The target is an IclR-ED domain-containing protein from Streptomyces, possibly just one domain of it: MDTDLQKLAGHLQKRGLCAALDDSETTLRTANPLSAHLTEQIATTEGRYITSFGYEIGERGHEASCAERIAHILAVPVQTGPREKAS

The starting binder is a nanobody of 126 residues: QVQLVESGGGLVQPGGSLRLSCAASGSIADFKLTGWYRQAPGKQRELVAHITSYGVTNYADSVKGRFTISRDNAKNTVYLQMNSLKPEDTAVYYCNERSLTWSKSSGGFPEVYESWGQGTQVTVSS

The site spans the end of a target helix (Q13, K14), strand residues such as C18, A19, R29 to A31 and T39, and loop residues including G16, P33, L34, A36 and H37. The binder meets it with all three CDR loops. Numbering runs sequentially along each chain and follows no antibody scheme. Every structure and outcome here is computed by a predictive model, and none is measured. Each trial alters the template, meaning the best design so far.

Would you keep or drop a variant with R to I at position 98 and P to T at position 110?

Either way; predicted binding hardly shifts, and the template stays. In CDR3, I98 cannot make arginine's hydrogen bond to the backbone of target P33, while T110, like the proline, only grazes target A31, A36 and T39. Binder V112 takes over from L100 against target A36, and binder F109 loses target H37. That hydrogen bond appears dispensable here.

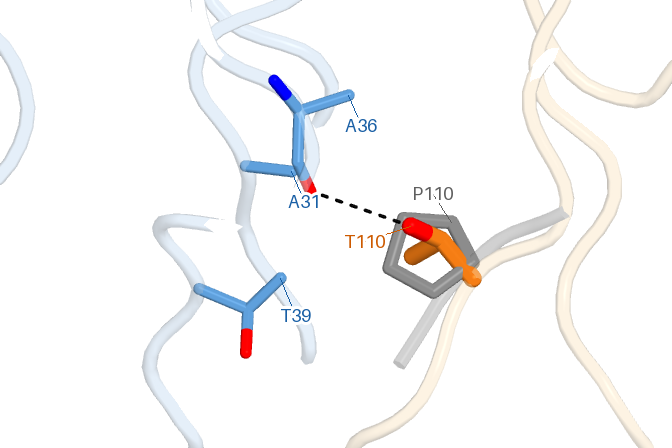
P to T at position 110 near target A31, A36 and T39, with the old binder laid onto the new pose, the old side chain gray, the new one orange and target residues blue. Each close-up shows one of several predicted models, with close polar atoms joined by dashes; the description keeps to bonds found in a majority of the models.

Where does a variant with Y to N at position 54, F to Y at 109 and P to H at 110 land relative to the template?

Far below it, in the prediction. Binder Y54, in CDR2, rests against target Q13 and hydrogen-bonds to the A19 backbone, and the shorter asparagine may manage neither. The other substitutions add polar groups beside target H37 and T39. With no reliable pose for the variant, their effects cannot be separated.

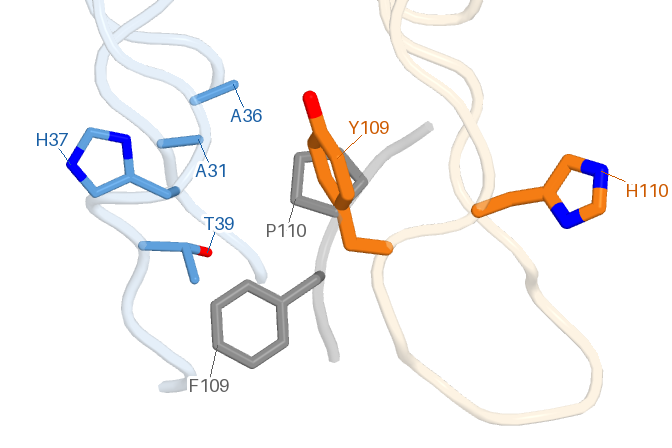
F to Y at 109 and P to H at 110, laid onto the earlier pose, with target A31, A36, H37 and T39.

For binding, is the pairing of Y to F at position 54 and V to Y at 112 an upgrade or a downgrade?

A large predicted downgrade. Phenylalanine keeps the ring but lacks the hydroxyl, the likely donor to the target's A19 backbone. Meanwhile a bulky tyrosine replaces a CDR3 valine that just brushes target A36. Either could explain why the model no longer places the binder with confidence.

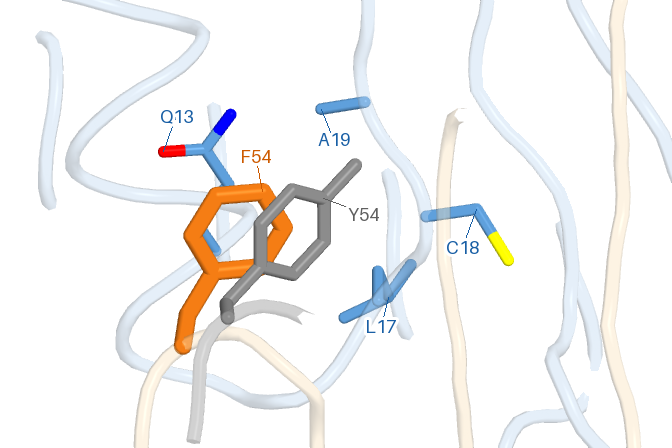
Y to F at 54, with target Q13, L17, C18 and A19.

If the binder carried L to Y at position 100 and G to S at 108, would its binding get stronger?

No, it is predicted to weaken sharply, and the pose becomes uncertain. Binder L100 lies on a nonpolar patch of target C18, P33 and A36, where a hydroxyl might lack a partner. Serine may also restrict CDR3 where the glycine skims target T39 and Q41.

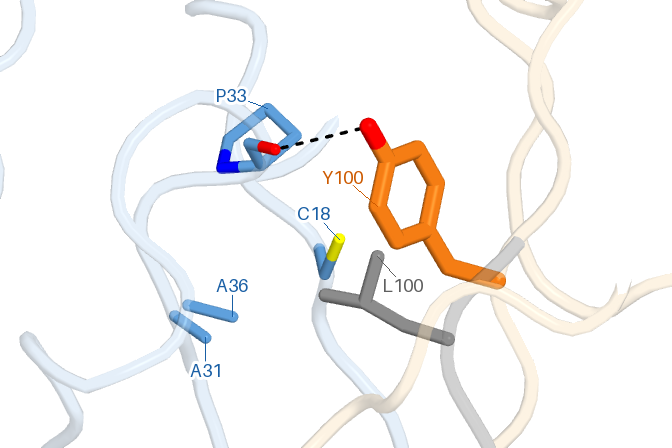
L to Y at 100, with target C18, A31, P33 and A36.

Is binding diminished with L to F at position 33, L to N at 100 and F to Y at 109?

Yes, greatly, according to the model, which finds no dependable docking. Binder L33, in CDR1, sits against target P33 and L34, and a ring could crowd them. N100 brings a polar amide to the neighboring nonpolar patch, and Y109 alters the ring lying on target H37 and T39. No single cause stands out.

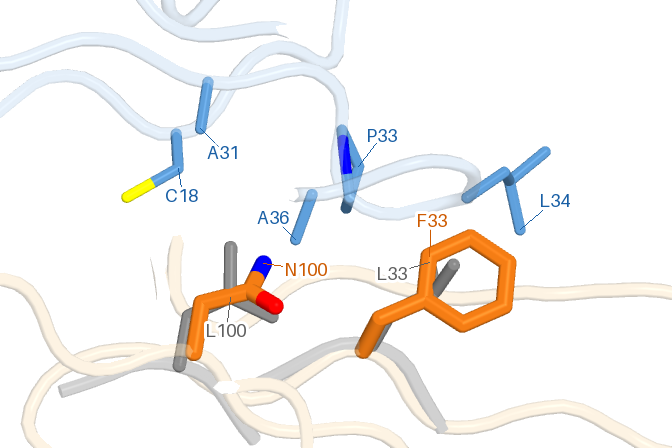
L to F at 33 and L to N at 100, laid onto the earlier pose, with target C18, A31, P33, L34 and A36.

Would you keep or drop a variant with F to Y at position 31, Y to L at 54 and Y to L at 59?

Drop it; predicted binding suffers badly, leaving no trustworthy pose. Binder F31, in CDR1, lies against target C18 and P33, while Y59 has no steady contact. Leucine at 54 cannot offer a side-chain hydrogen bond, which adds to the suspicion that this tyrosine matters.

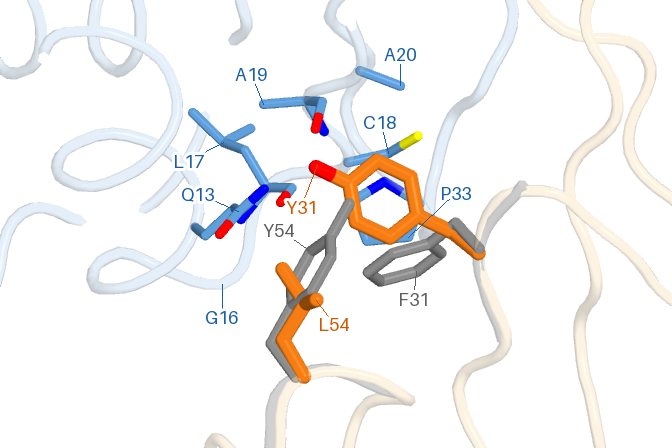
F to Y at 31 and Y to L at 54, laid onto the earlier pose, with target residues including Q13, C18, A19 and P33.

Where does a variant with F to V at position 31, L to Y at 100 and P to Y at 110 land against the template?

Far beneath it, as modelled, with its placement unresolved. Binder residues 31 and 100 share target C18 and P33, so that patch is disturbed from both sides. Y110 also puts a large ring where a compact proline lightly meets the target.

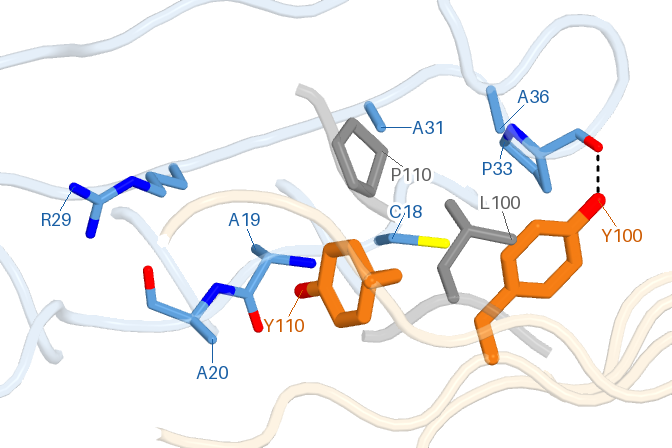
L to Y at 100 and P to Y at 110, with target residues including C18, A31, P33 and A36.

Is a variant with G to Y at position 55, V to E at 56 and R to F at 98 an upgrade or a downgrade?

A steep downgrade in computed binding. Binder G55 has no steady contact, but V56 leans on target K14. Glutamate might seem a natural partner for lysine, yet no convincing pose emerges to show such a pairing. F98 also gives up the hydrogen bond to target P33, so the blame remains unassigned.

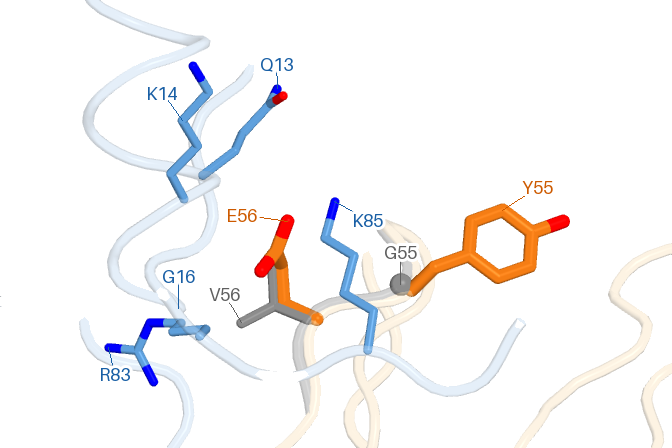
V to E at 56 and G to Y at 55, laid onto the earlier pose, with target residues including Q13, K14 and G16.

With T to N at position 52 and R to V at 98, would the binder hold on more strongly?

No, its predicted hold is much weaker, with no settled position. Binder T52 fits against target G16, and asparagine may suit that close approach poorly. Since isoleucine was tolerated at 98, losing arginine's hydrogen bond seems an incomplete explanation.

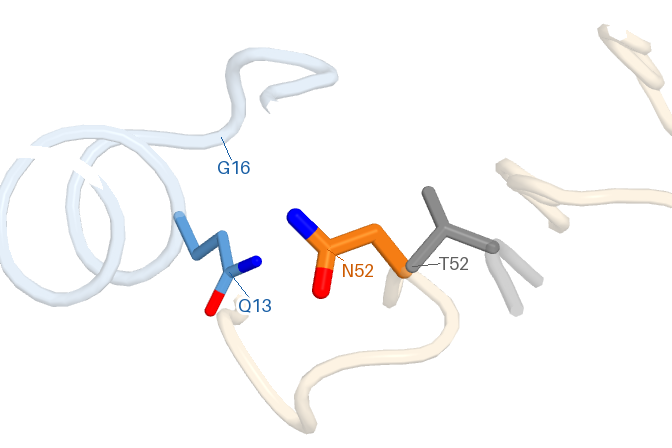
T to N at 52, with target Q13 and G16.

Is binding diminished by V to D at position 56, W to V at 102 and P to A at 110?

Yes, severely, in the prediction, and the docking is unreliable. Binder W102, in CDR3, spreads over target C18, R29, T30 and A31, a surface that valine is too small to cover. That is a plausible cause, though the charge beside target K14 and the loss of proline's rigidity could contribute.

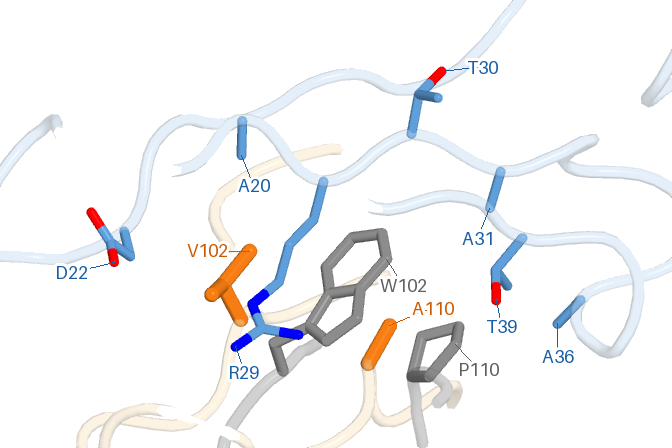
W to V at 102 and P to A at 110, with target residues including R29, T30, A31 and A36.

Would you keep or drop a variant with F to G at position 31 and F to Y at 109?

Drop it; modelled binding falls a long way, and no clear pose remains. Glycine leaves no side chain against target C18 and may loosen CDR1. Y109 adds only a hydroxyl near target H37 and T39, but its effect is not isolated.

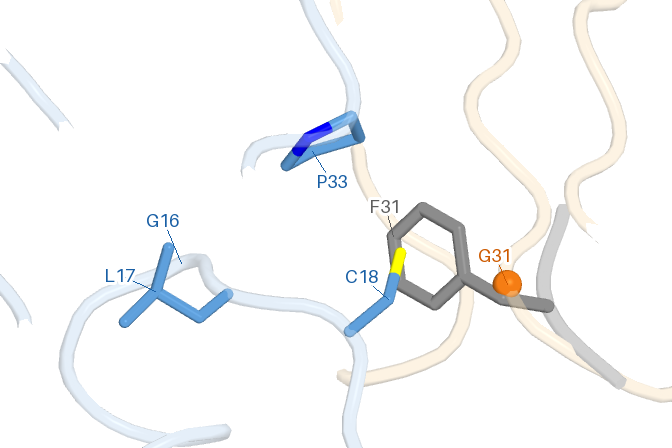
F to G at 31, with target G16, L17, C18 and P33.

Where does a variant with G to R at position 107 and G to V at 108 land relative to the template?

Above it, by prediction, so it becomes the template. R107 brushes target R29 and Q41 where glycine had no steady contact, and V108 stays in light touch with T39 and Q41. Such faint contacts explain little. Replacing both glycines may stiffen CDR3 in a useful shape.

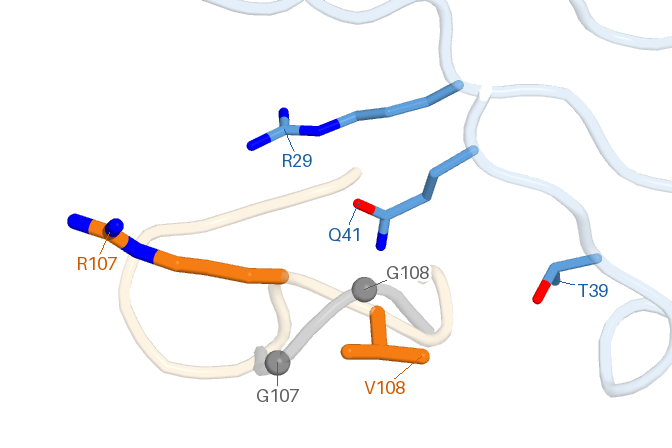
G to V at 108 and G to R at 107, with target R29, T39 and Q41.

Is the pairing of T to V at position 52 and P to A at 110 an upgrade or a downgrade?

A heavy predicted downgrade, without a credible pose. In this template, binder T52 only grazes target G16, while P110 rests on target A36. Valine keeps threonine's shape but loses its hydroxyl, and alanine trims the proline's surface and frees its backbone. Either modest change may matter.

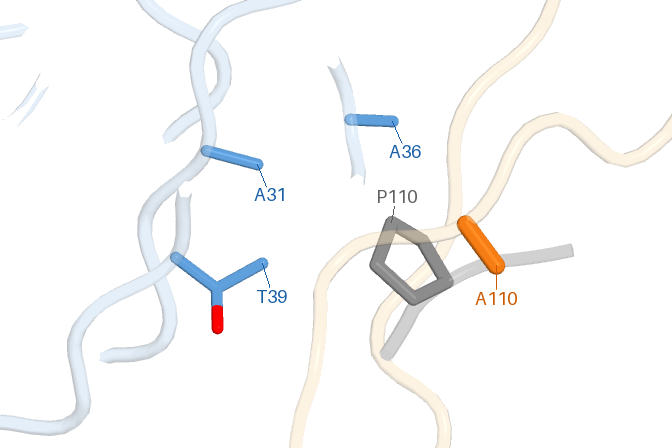
P to A at 110, laid onto the earlier pose, with target A31, A36 and T39.

If the binder carried Y to G at position 54 and L to E at 100, would binding strengthen?

No, it is expected to weaken drastically, and the model cannot seat the binder firmly. G54 removes the side chain that reaches target Q13 and A19. E100 brings a charge to target C18, P33 and A36, where shedding its water would probably be costly.

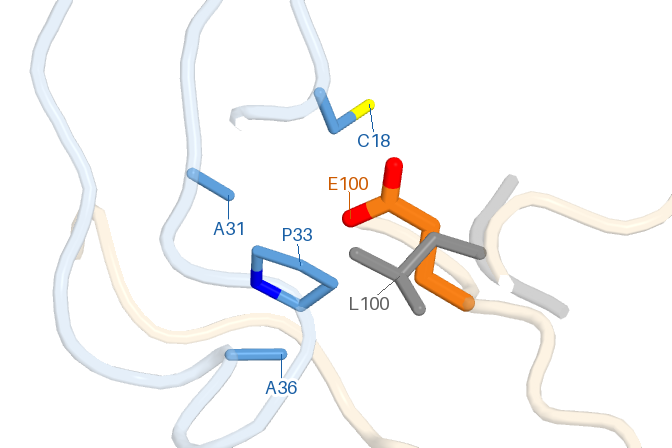
L to E at 100, laid onto the earlier pose, with target C18, A31, P33 and A36.

Is binding diminished with F to N at position 31, G to Y at 55 and L to F at 100?

No; predicted binding is enhanced, and this becomes the template. N31 still lies against target C18 and, in place of the P33 contact, hydrogen-bonds to Q13 and the A19 backbone. F100 covers the same nonpolar patch as leucine, and Y55 makes no steady contact.

The pose also shifts. Binder Y54 moves its hydrogen bond from target A19 to Q13, and binder R98 loses its bond to target P33. Binder H50 gains target L34, and W102 reaches target A19. The new polar network is an appealing explanation, but the substitutions share the credit.

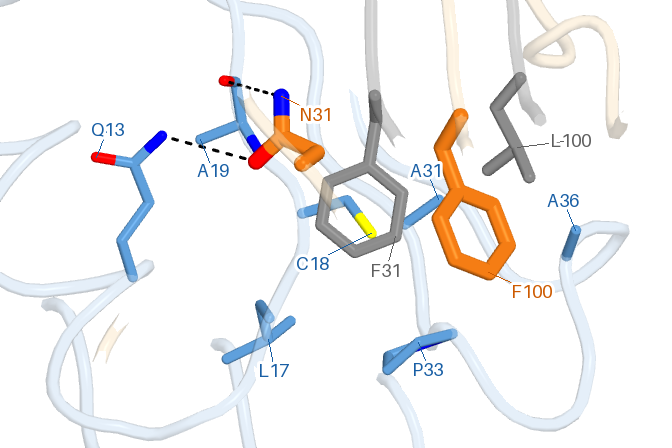
F to N at 31 and L to F at 100, with target residues including Q13, C18, A19, P33 and A36.

Would you keep or drop a variant with R to D at position 107 and V to S at 108?

Drop it; computed binding suffers greatly, and the pose is in doubt. The template's R107 and V108 make only glancing contact around target Q41 and T39, which hardly accounts for the fall. An acid near target R29 sounds attractive, but these short polar residues may support the loop less well.

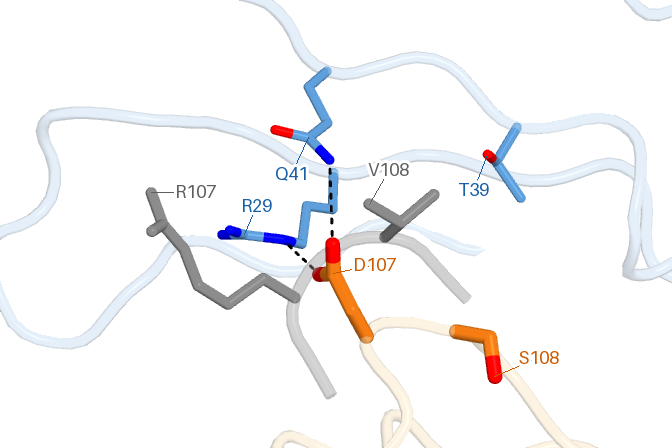
R to D at 107 and V to S at 108, with target R29, T39 and Q41.

Where does a variant with T to D at position 57 and F to Y at 109 land against the template?

Above it, in the model, and both substitutions are kept. In CDR2, D57 settles against target P82, whereas threonine only brushed Q79. Y109 preserves the contact with target H37 and T39, so its earlier setbacks may reflect accompanying substitutions or a different template. Binder R107 now lies along target R29 despite their like charges. Neither substitution can be credited alone.

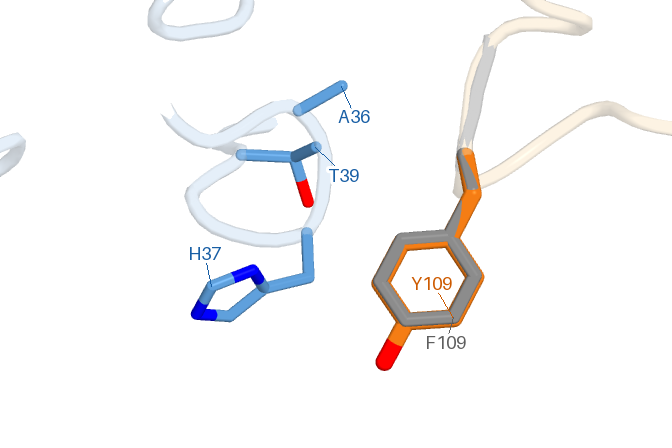
F to Y at 109, with target A36, H37 and T39.

That variant is the best overall, with a confidently modelled interface and far better predicted binding than the start. It carries N31, Y55, D57, F100, R107, V108 and Y109: QVQLVESGGGLVQPGGSLRLSCAASGSIADNKLTGWYRQAPGKQRELVAHITSYYVDNYADSVKGRFTISRDNAKNTVYLQMNSLKPEDTAVYYCNERSFTWSKSSRVYPEVYESWGQGTQVTVSS

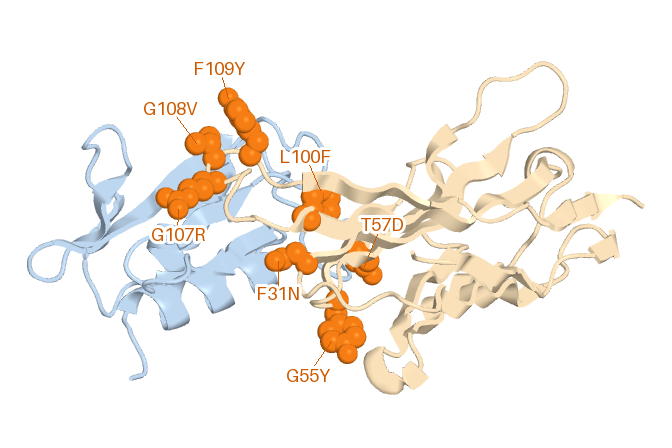
The whole final complex, with the target pale blue, the binder pale orange and side chains that differ from the start as orange spheres.

What does this target want from a binder?

The predictions favor a nonpolar center with hydrogen bonds beside it. At the center, binder position 100 suits phenylalanine or leucine against target C18, P33 and A36, and W102 supplies a broad ring across C18 to A20 and R29 to A31. Alongside, the amide of binder N31 bonds to target Q13 and the A19 backbone, and Y54 offers Q13 both a ring and a hydroxyl.

Around the rim, the favored design sets binder H50 on target L34, V56 on K14 and G16, and D57 on P82. An aromatic at binder position 109 covers target H37 and T39, and compact P110 meets A31 and A36. Binder R107, favored together with V108, hydrogen-bonds to target R29 through its backbone.

The predictions argue against polar or charged groups at binder position 100, replacing Y54 or T52, shrinking W102, and placing acids at 56 or 107 merely because a positive target residue is near. Every trial combines substitutions, so these are inferred preferences, and whether any of the designs really binds is unknown.